Binder edits against a Metabacillus YpoC-like domain-containing protein

The binder covers a mostly helical surface of the YpoC-like domain-containing protein from Metabacillus, where exposed hydrophobic side chains lie among charged ones. It is a 71-residue minibinder that meets this surface with two helices. All structures and binding effects described here are computed, not measured.

Target sequence: MPNKLQKIPAAFLFPPFDKECEGFITFNETSQLVEVLQDEPFYYDIFFNLNQASSYKPWETPTFVLQEIFEVQRSLIDQIKEGFRSRKPNKDLLIKLLSLFIICLFWLNKQPVKSLDIKGMEIDKLLRKPVNCEERLIFILKKPTQYHAFIQLEQLFIELEKIYVKALALKQLL

Starting binder sequence: SPGEKTRKAIPMFARLGRNLMDVYNDPDIGDSERATVAETIAEVAPTAPRMIARQAVLDAREALRRGLPPQ

Here is the predicted structure of the unmutated complex.
Amino acid sequence: MPNKLQKIPAAFLFPPFDKECEGFITFNETSQLVEVLQDEPFYYDIFFNLNQASSYKPWETPTFVLQEIFEVQRSLIDQIKEGFRSRKPNKDLLIKLLSLFIICLFWLNKQPVKSLDIKGMEIDKLLRKPVNCEERLIFILKKPTQYHAFIQLEQLFIELEKIYVKALALKQLL
Amino acid sequence: SPGEKTRKAIPMFARLGRNLMDVYNDPDIGDSERATVAETIAEVAPTAPRMIARQAVLDAREALRRGLPPQ
């Protein structure tokens, strides 16, 4: 049964997140959150951009949603490391890892991702972020599928999870 | 199935518990912060089954509140 096919807004079509053609998204309400994010990490952010009346906004109650995403990224990092060890890095997995970092970063700050243009993200205004986060993301975005970009992204995830756990521990996310 | 959801959630909460203990043991936080972390640990550890139930509710809300047809 077909779901509504909608055009992905231009704000989400910046390299490396763009599609070869103009991208389309289908909103499928039957899937669990983790399954949805594995298909399209920016699913909820895109839906909100297209329909601000949407009722579910994971960034409003990010506790435990972020915990699930941190489990997903650990598995993804293991697969990416195996790809590098076998000299067959998977570019799609690397872009997915980067996408998951971006949603975790913004949702930790109780905000949706509004744009994938790095300058338009306003990372410098986020209260909870890794040190030098914008500069480190710009470095990754220059060559996002290179090994050194992956190492930086892995470190960013480690730091972001520590920030999340500390904020949760200090009752700052409730 | 409830058994499957419980099995999937237990490792996640165990890791969260270990990570919270690392915050508690951080020598650089102040005494007031350490006391708050101890409270959080006490609340999160006994509420693991409640967190599983809350996730199920959030998943159901998400399906209904996206403005999409019911499943």

At the start, binder helix 1 lies across target Phe64, Gln67, Glu68, Glu71 and Arg74 and reaches Val165 through Ala169. Binder helix 2 meets target Ala169, Leu170 and Lys171. Every edit is to the binder, and each design is compared with its parent, the best design up to that point.

With Thr40→Asn, Gln55→Tyr, Leu58→Thr and Gln71→Gly, the predicted interface is far worse than the parent's. No reliable pose emerges. Of these residues only Thr40, in helix 2, has steady contacts in the parent, resting on target Ala169 and hydrogen-bonding to its backbone. Asparagine may fit that spot poorly, though the edits cannot be separated. The parent stays.

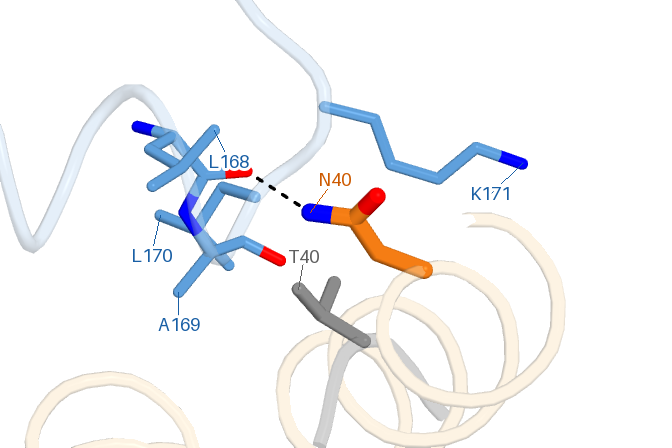
Thr40→Asn by target Leu168 to Lys171, with the old side chain gray, the new one orange and target residues blue. Each close-up shows one of several predicted models, with close polar atoms joined by dashes; the text follows the consensus of the predictions, so the two can differ.

After Pro70→Arg, the binder likely binds about as before. The pose shifts, but neither side chain at this loop position holds a contact with the target, so the new charge has no evident partner. The edit is not kept.

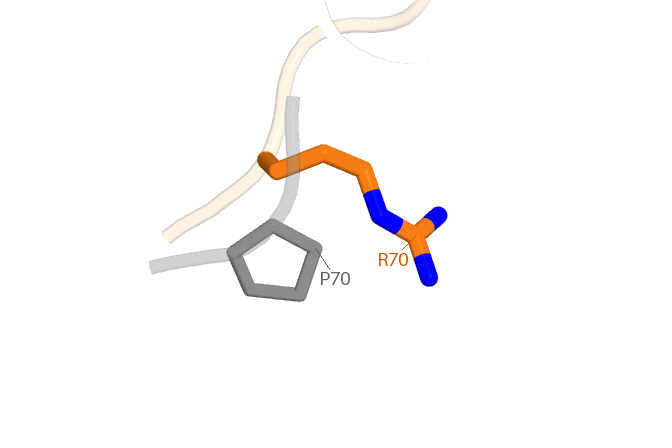
Pro70→Arg, with the old binder laid onto the new pose and no target residue near enough to draw.

The Arg61→Glu form is predicted to grip the target more tightly. This helix 2 position makes no steady contact with either charge. The pose shifts, but the contacts do not explain the gain. This design becomes the parent.

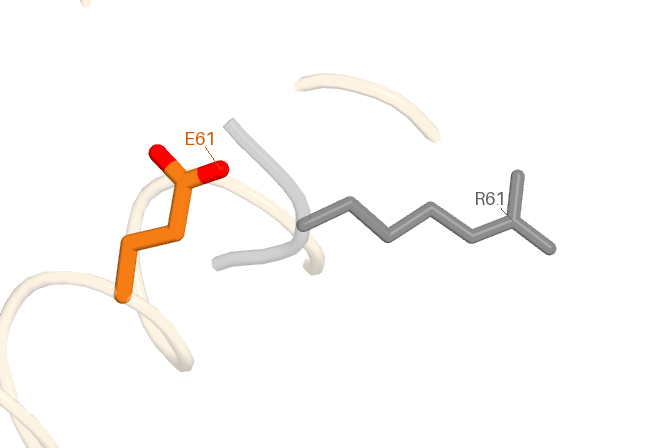
Arg61→Glu, with the old binder overlaid on the new pose and no target residue within drawing range.

Lys5→Gln, in helix 1, has a roughly neutral influence on predicted binding. Lysine lies against target Gln32 and hydrogen-bonds to it, while glutamine makes no lasting contact. That peripheral bond seems to be worth little, and the parent keeps Lys5.

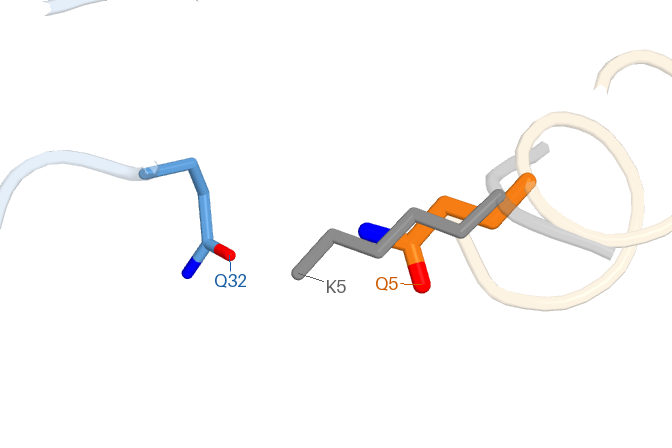
Lys5→Gln beside target Gln32.

For Asn19→Arg, Thr36→Ile, Met51→Arg and Leu68→Gly, the modelled interface is much worse than the parent's. Arg19 keeps the asparagine's contact with target Val165 and adds a salt bridge to Glu161, but it also brings positive charge near target Arg74, against which binder Arg15 no longer packs. Repulsion may outweigh the new bridge. Ile36 keeps the threonine's partners, and positions 51 and 68 stay clear of the target. None of the edits is kept.

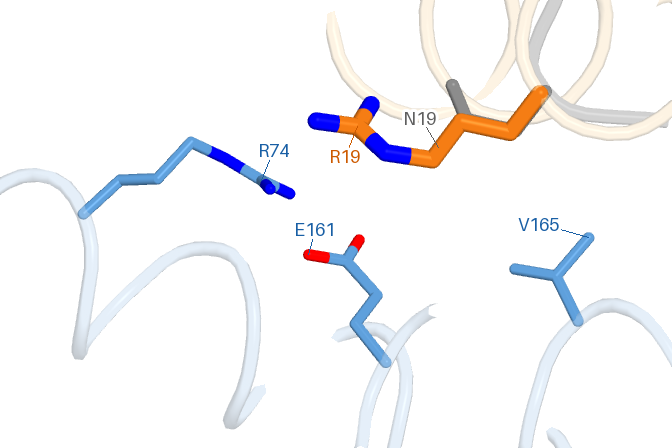
Asn19→Arg among target Arg74, Glu161 and Val165.

After Glu39→Asp and Val44→Gly, the binder likely binds far more loosely. The shorter acid only grazes target Lys171 where glutamate forms a salt bridge. Glycine gives up valine's faint contact with target Phe64 and may also destabilize helix 2. The pose shifts, bringing binder Met51 onto Phe64 while Lys5, Met12 and Phe13 lose contacts. The parent stands.

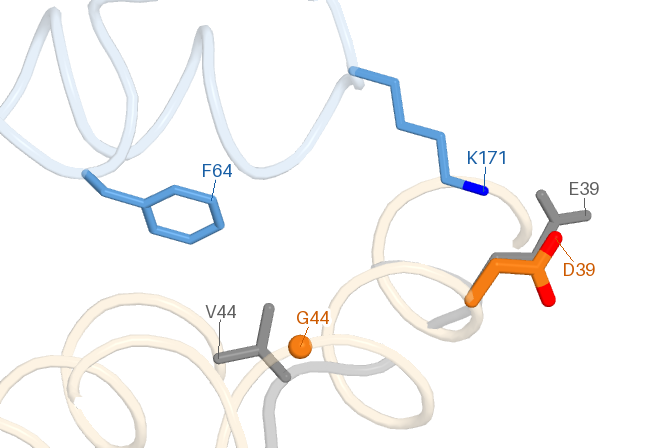
Glu39→Asp and Val44→Gly with target Lys171 and Phe64.

The Thr36→Ile and Pro46→Ala form is expected to hold the target more tightly. Like threonine, Ile36 lies on target Leu170 and Lys171, but offers them more nonpolar surface. Position 46 makes no steady contact, though replacing proline may regularize helix 2, whose Thr47 and Met51 now reach target Phe64. Binder Lys5 trades its hydrogen bond for a salt bridge with target Glu35, and Val23 loses some packing. Either edit could be responsible, and both pass into the new parent.

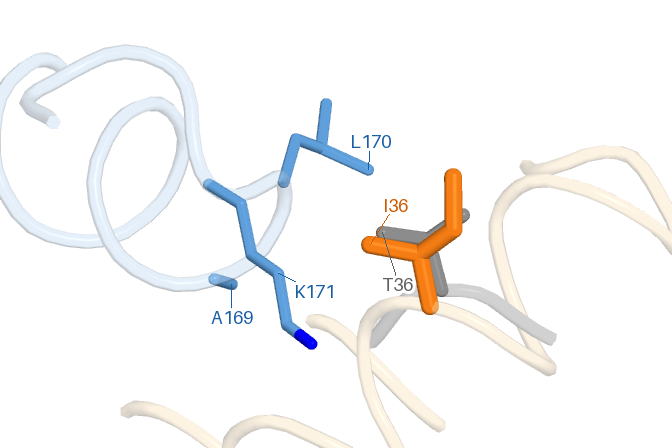
Thr36→Ile against target Ala169, Leu170 and Lys171.

Combining Asn19→Pro, Val23→Trp, Glu39→Ser and Thr40→Leu strongly disfavors predicted binding. The model finds no dependable pose. Proline can disrupt helix 1, and tryptophan may crowd target Ala169 where valine fits. Serine cannot form the salt bridge to target Lys171, and leucine lacks threonine's hydrogen-bonding hydroxyl. Any of these might account for the loss, and all are dropped.

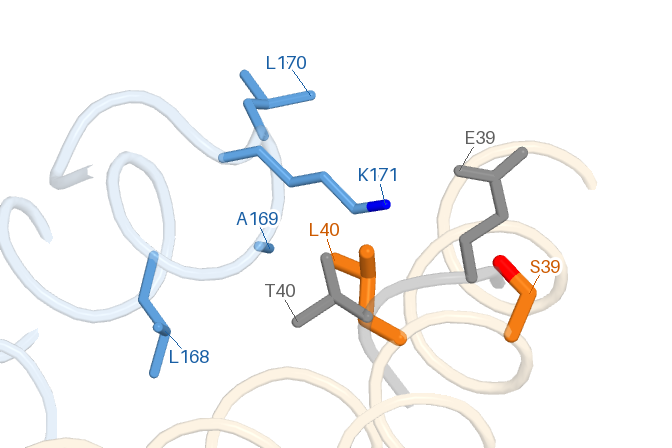
Thr40→Leu and Glu39→Ser by target Leu168 to Lys171, with the variant laid onto the parent's pose.

With Lys5→Leu and Arg15→Lys, the computed interface falls far below the parent's. Leu5 loses contact with target Gln32 and Glu35. Arg15, in helix 1, forms a salt bridge with target Glu71 and packs against Arg74 despite their like charges, whereas lysine merely brushes Gln67 and Glu71. Binder Leu16 and Thr47 also leave target Phe64. Positive charge alone seems insufficient at position 15, although the Lys5 edit may contribute. The parent is retained.

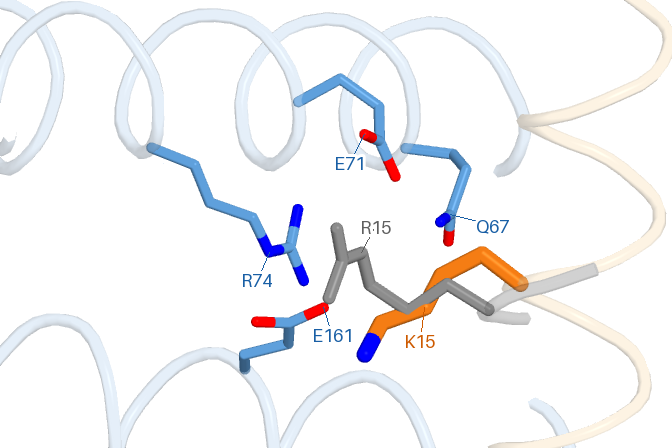
Arg15→Lys among target Gln67, Glu71, Arg74 and Glu161.

After Ser1→Pro and Met51→Arg, the binder likely binds much as it did. Position 1 has no steady contact either way. Arginine lies on target Phe64 as methionine does, presumably because its long side chain can also cover an aromatic ring. Neither edit is adopted.

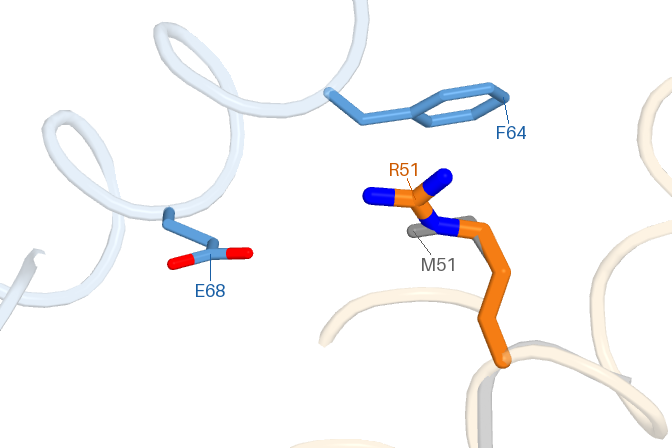
Met51→Arg near target Phe64 and Glu68.

The Arg15→Leu and Glu43→Arg form is predicted to grip far less tightly. It has no trustworthy pose. The edits remove the charges that pair with target Glu71 and Lys171, one from each binder helix, and Arg43 may repel the lysine that glutamate attracts. The parent is unchanged.

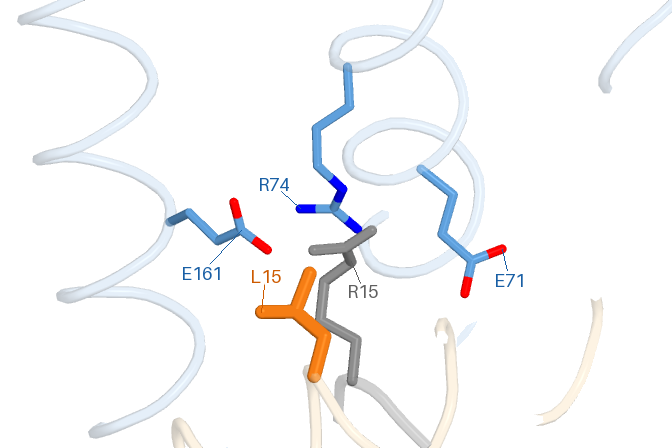
Arg15→Leu near target Glu71, Arg74 and Glu161.

Together, Arg15→Lys, Leu16→Ile, Gln55→Met and Leu58→Met weigh heavily against predicted binding. Lys15 loses the bridge to target Glu71 yet remains near the like charge of Arg74. Ile16 keeps target Phe64 and Gln67 but misses Leu168, which binder Leu20 picks up. In this parent, Gln55 hydrogen-bonds to target Gln32 and Leu58 rests on it, and neither methionine does so. The losses cannot be apportioned, and the design is set aside.

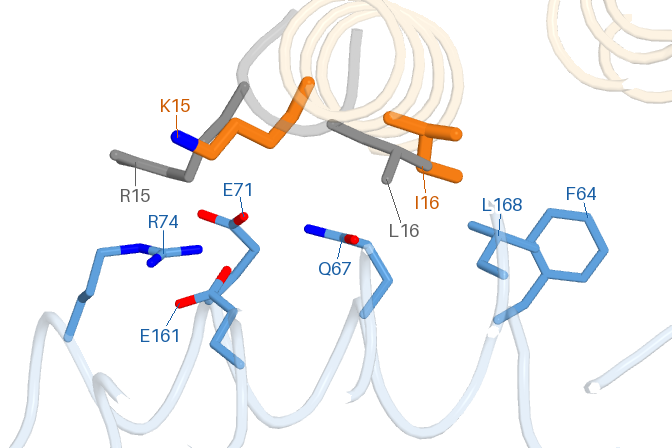
Arg15→Lys and Leu16→Ile with target Phe64, Gln67, Glu71, Arg74 and Leu168.

For Phe13→Tyr, Arg15→Gln, Leu16→Phe and Glu39→Asp, the predicted interface is much poorer than the parent's. Tyr13 stays on target Phe64, and this time Asp39 keeps the bridge to Lys171. The larger Phe16 trades target Phe64 for Tyr164, and binder Met51 leaves Phe64 too. Uncharged Gln15 scarcely reaches target Glu71. The lost salt bridge and thinner cover on Phe64 are plausible causes. The parent remains.

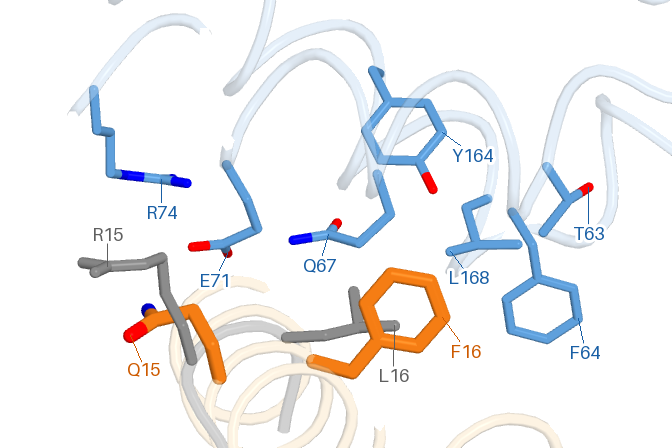
Leu16→Phe and Arg15→Gln with target Phe64, Gln67, Glu71, Tyr164 and Leu168.

After Arg15→Leu and Gln55→Asn, the binder likely binds much more weakly. Leucine cannot pair with target Glu71 and only skims Gln67. The shorter Asn55 loses the hydrogen bond to target Gln32, and binder Lys5 lets go of Gln32 and Glu35. Added packing by binder Leu20 and Val23 apparently does not compensate. Both edits are discarded.

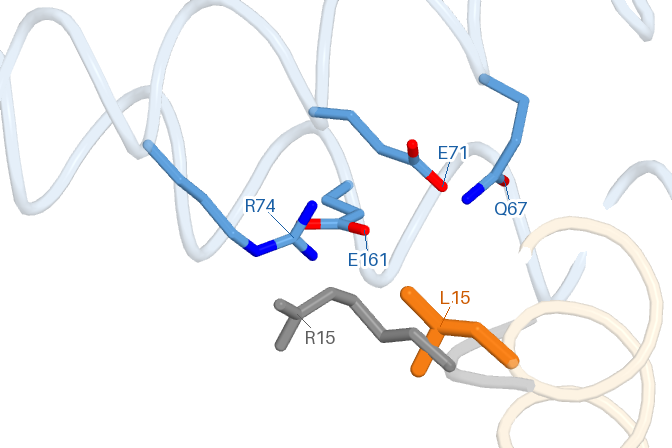
Arg15→Leu beside target Gln67, Glu71, Arg74 and Glu161.

The Leu20→Ala form is modelled to hold the target far less tightly. Leucine reaches from helix 1 to cover target Ala169, which alanine hardly touches. Binder Lys5, Met12 and Leu16 also lose contacts, although Met12 gains a backbone hydrogen bond to target Gln67. This single edit suggests that the small target residue needs a sizeable nonpolar partner. Leu20 stays.

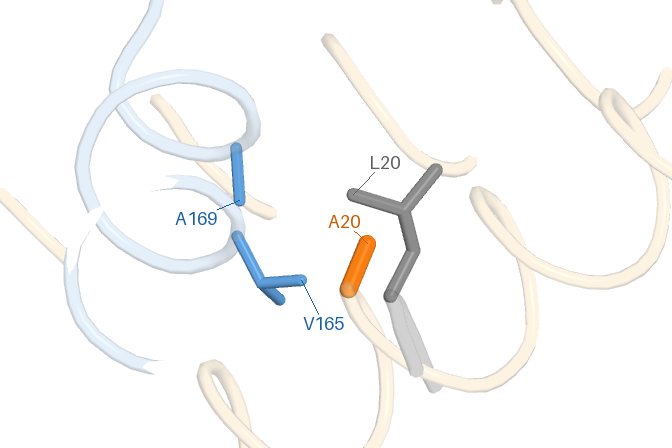
Leu20→Ala opposite target Val165 and Ala169.

Met12→Glu, in helix 1, strongly disfavors computed binding. Methionine spans target Gln67, Glu68 and Glu71. Glutamate keeps only Glu71 and forms a salt bridge with Arg74, while binder Arg15 loses its bridge to Glu71 and Leu16 leaves target Phe64. An acid beside two target glutamates probably costs more than its new pairing returns. The parent keeps methionine.

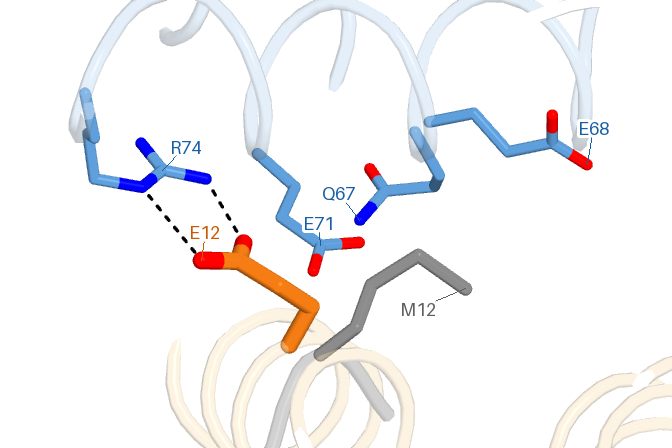
Met12→Glu among target Gln67, Glu68, Glu71 and Arg74.

With Pro11→Arg, Ser32→Glu, Pro49→Ala and Met51→Arg, the predicted interface is better than the parent's. Positions 11, 32 and 49 make no steady contact before or after, and Arg51 takes methionine's place on target Phe64. Binder Glu39 adds packing against target Lys171, while Lys5 slips off Gln32. The contacts explain little. Removing two helical prolines may steady the fold, but no edit is isolated. All four enter the new parent.

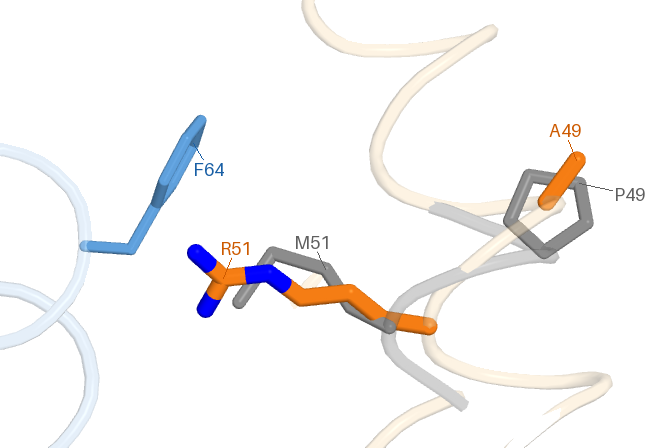
Met51→Arg and Pro49→Ala near target Phe64.

After Glu33→Met and Thr40→Trp, the binder likely binds far more loosely. No convincing pose is found. In the parent, Glu33 lies on target Leu170, and Thr40 fits against Leu168 and Ala169 with a hydrogen bond to the latter's backbone. Tryptophan is probably too bulky there, though the methionine may share the blame. Neither edit is kept.

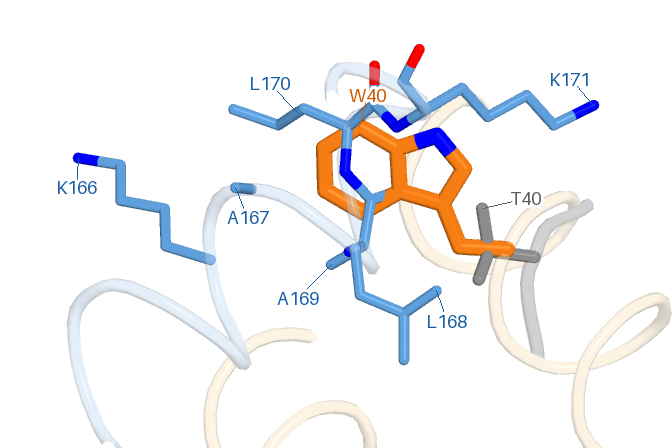
Thr40→Trp by target Lys166 to Lys171, with the variant overlaid on the parent's pose.

The best design overall carries Pro11→Arg, Ser32→Glu, Thr36→Ile, Pro46→Ala, Pro49→Ala, Met51→Arg and Arg61→Glu. It is predicted to bind far better than the starting binder, and its interface is modelled with confidence.

Final binder sequence: SPGEKTRKAIRMFARLGRNLMDVYNDPDIGDEERAIVAETIAEVAATAARRIARQAVLDAEEALRRGLPPQ

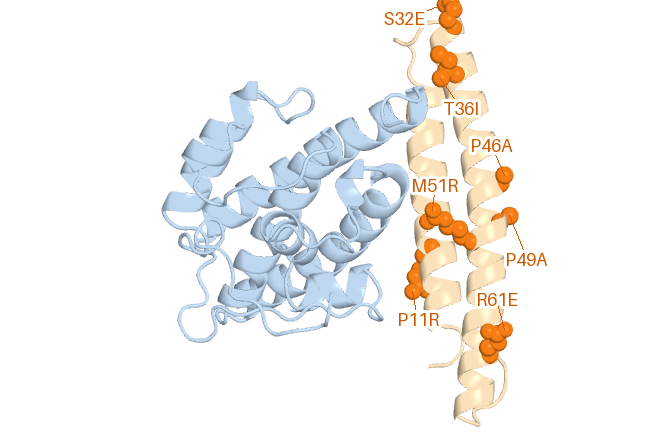
The final complex, with the target pale blue, the binder pale orange and side chains that differ from the start as orange spheres.

Against this target, the predictions favor nonpolar cover on two patches. Binder Phe13 and Leu16 lie on target Phe64, joined by Val44, Thr47 and a long side chain at 51. Binder Leu20, Val23, Ile36 and Val37 cover target Ala169 to Lys171. Single edits most clearly support a substantial hydrophobic residue at 20 and methionine over an acid at 12. Binder position 40 appears to need a compact side chain that can hydrogen-bond to the target Ala169 backbone, since every design replacing threonine loses its pose, albeit alongside other edits.

Around these patches, the predictions favor binder Arg15 against target Glu71, and binder acids at 39 and 43 against target Lys171. Lysine, glutamine and leucine at 15 all accompany large predicted losses, though none is tried alone. Designs that put arginine at 19 or 43, close to the target's own positive charges, or glycine or proline into a binder helix also fare poorly, while both that replace helical prolines improve.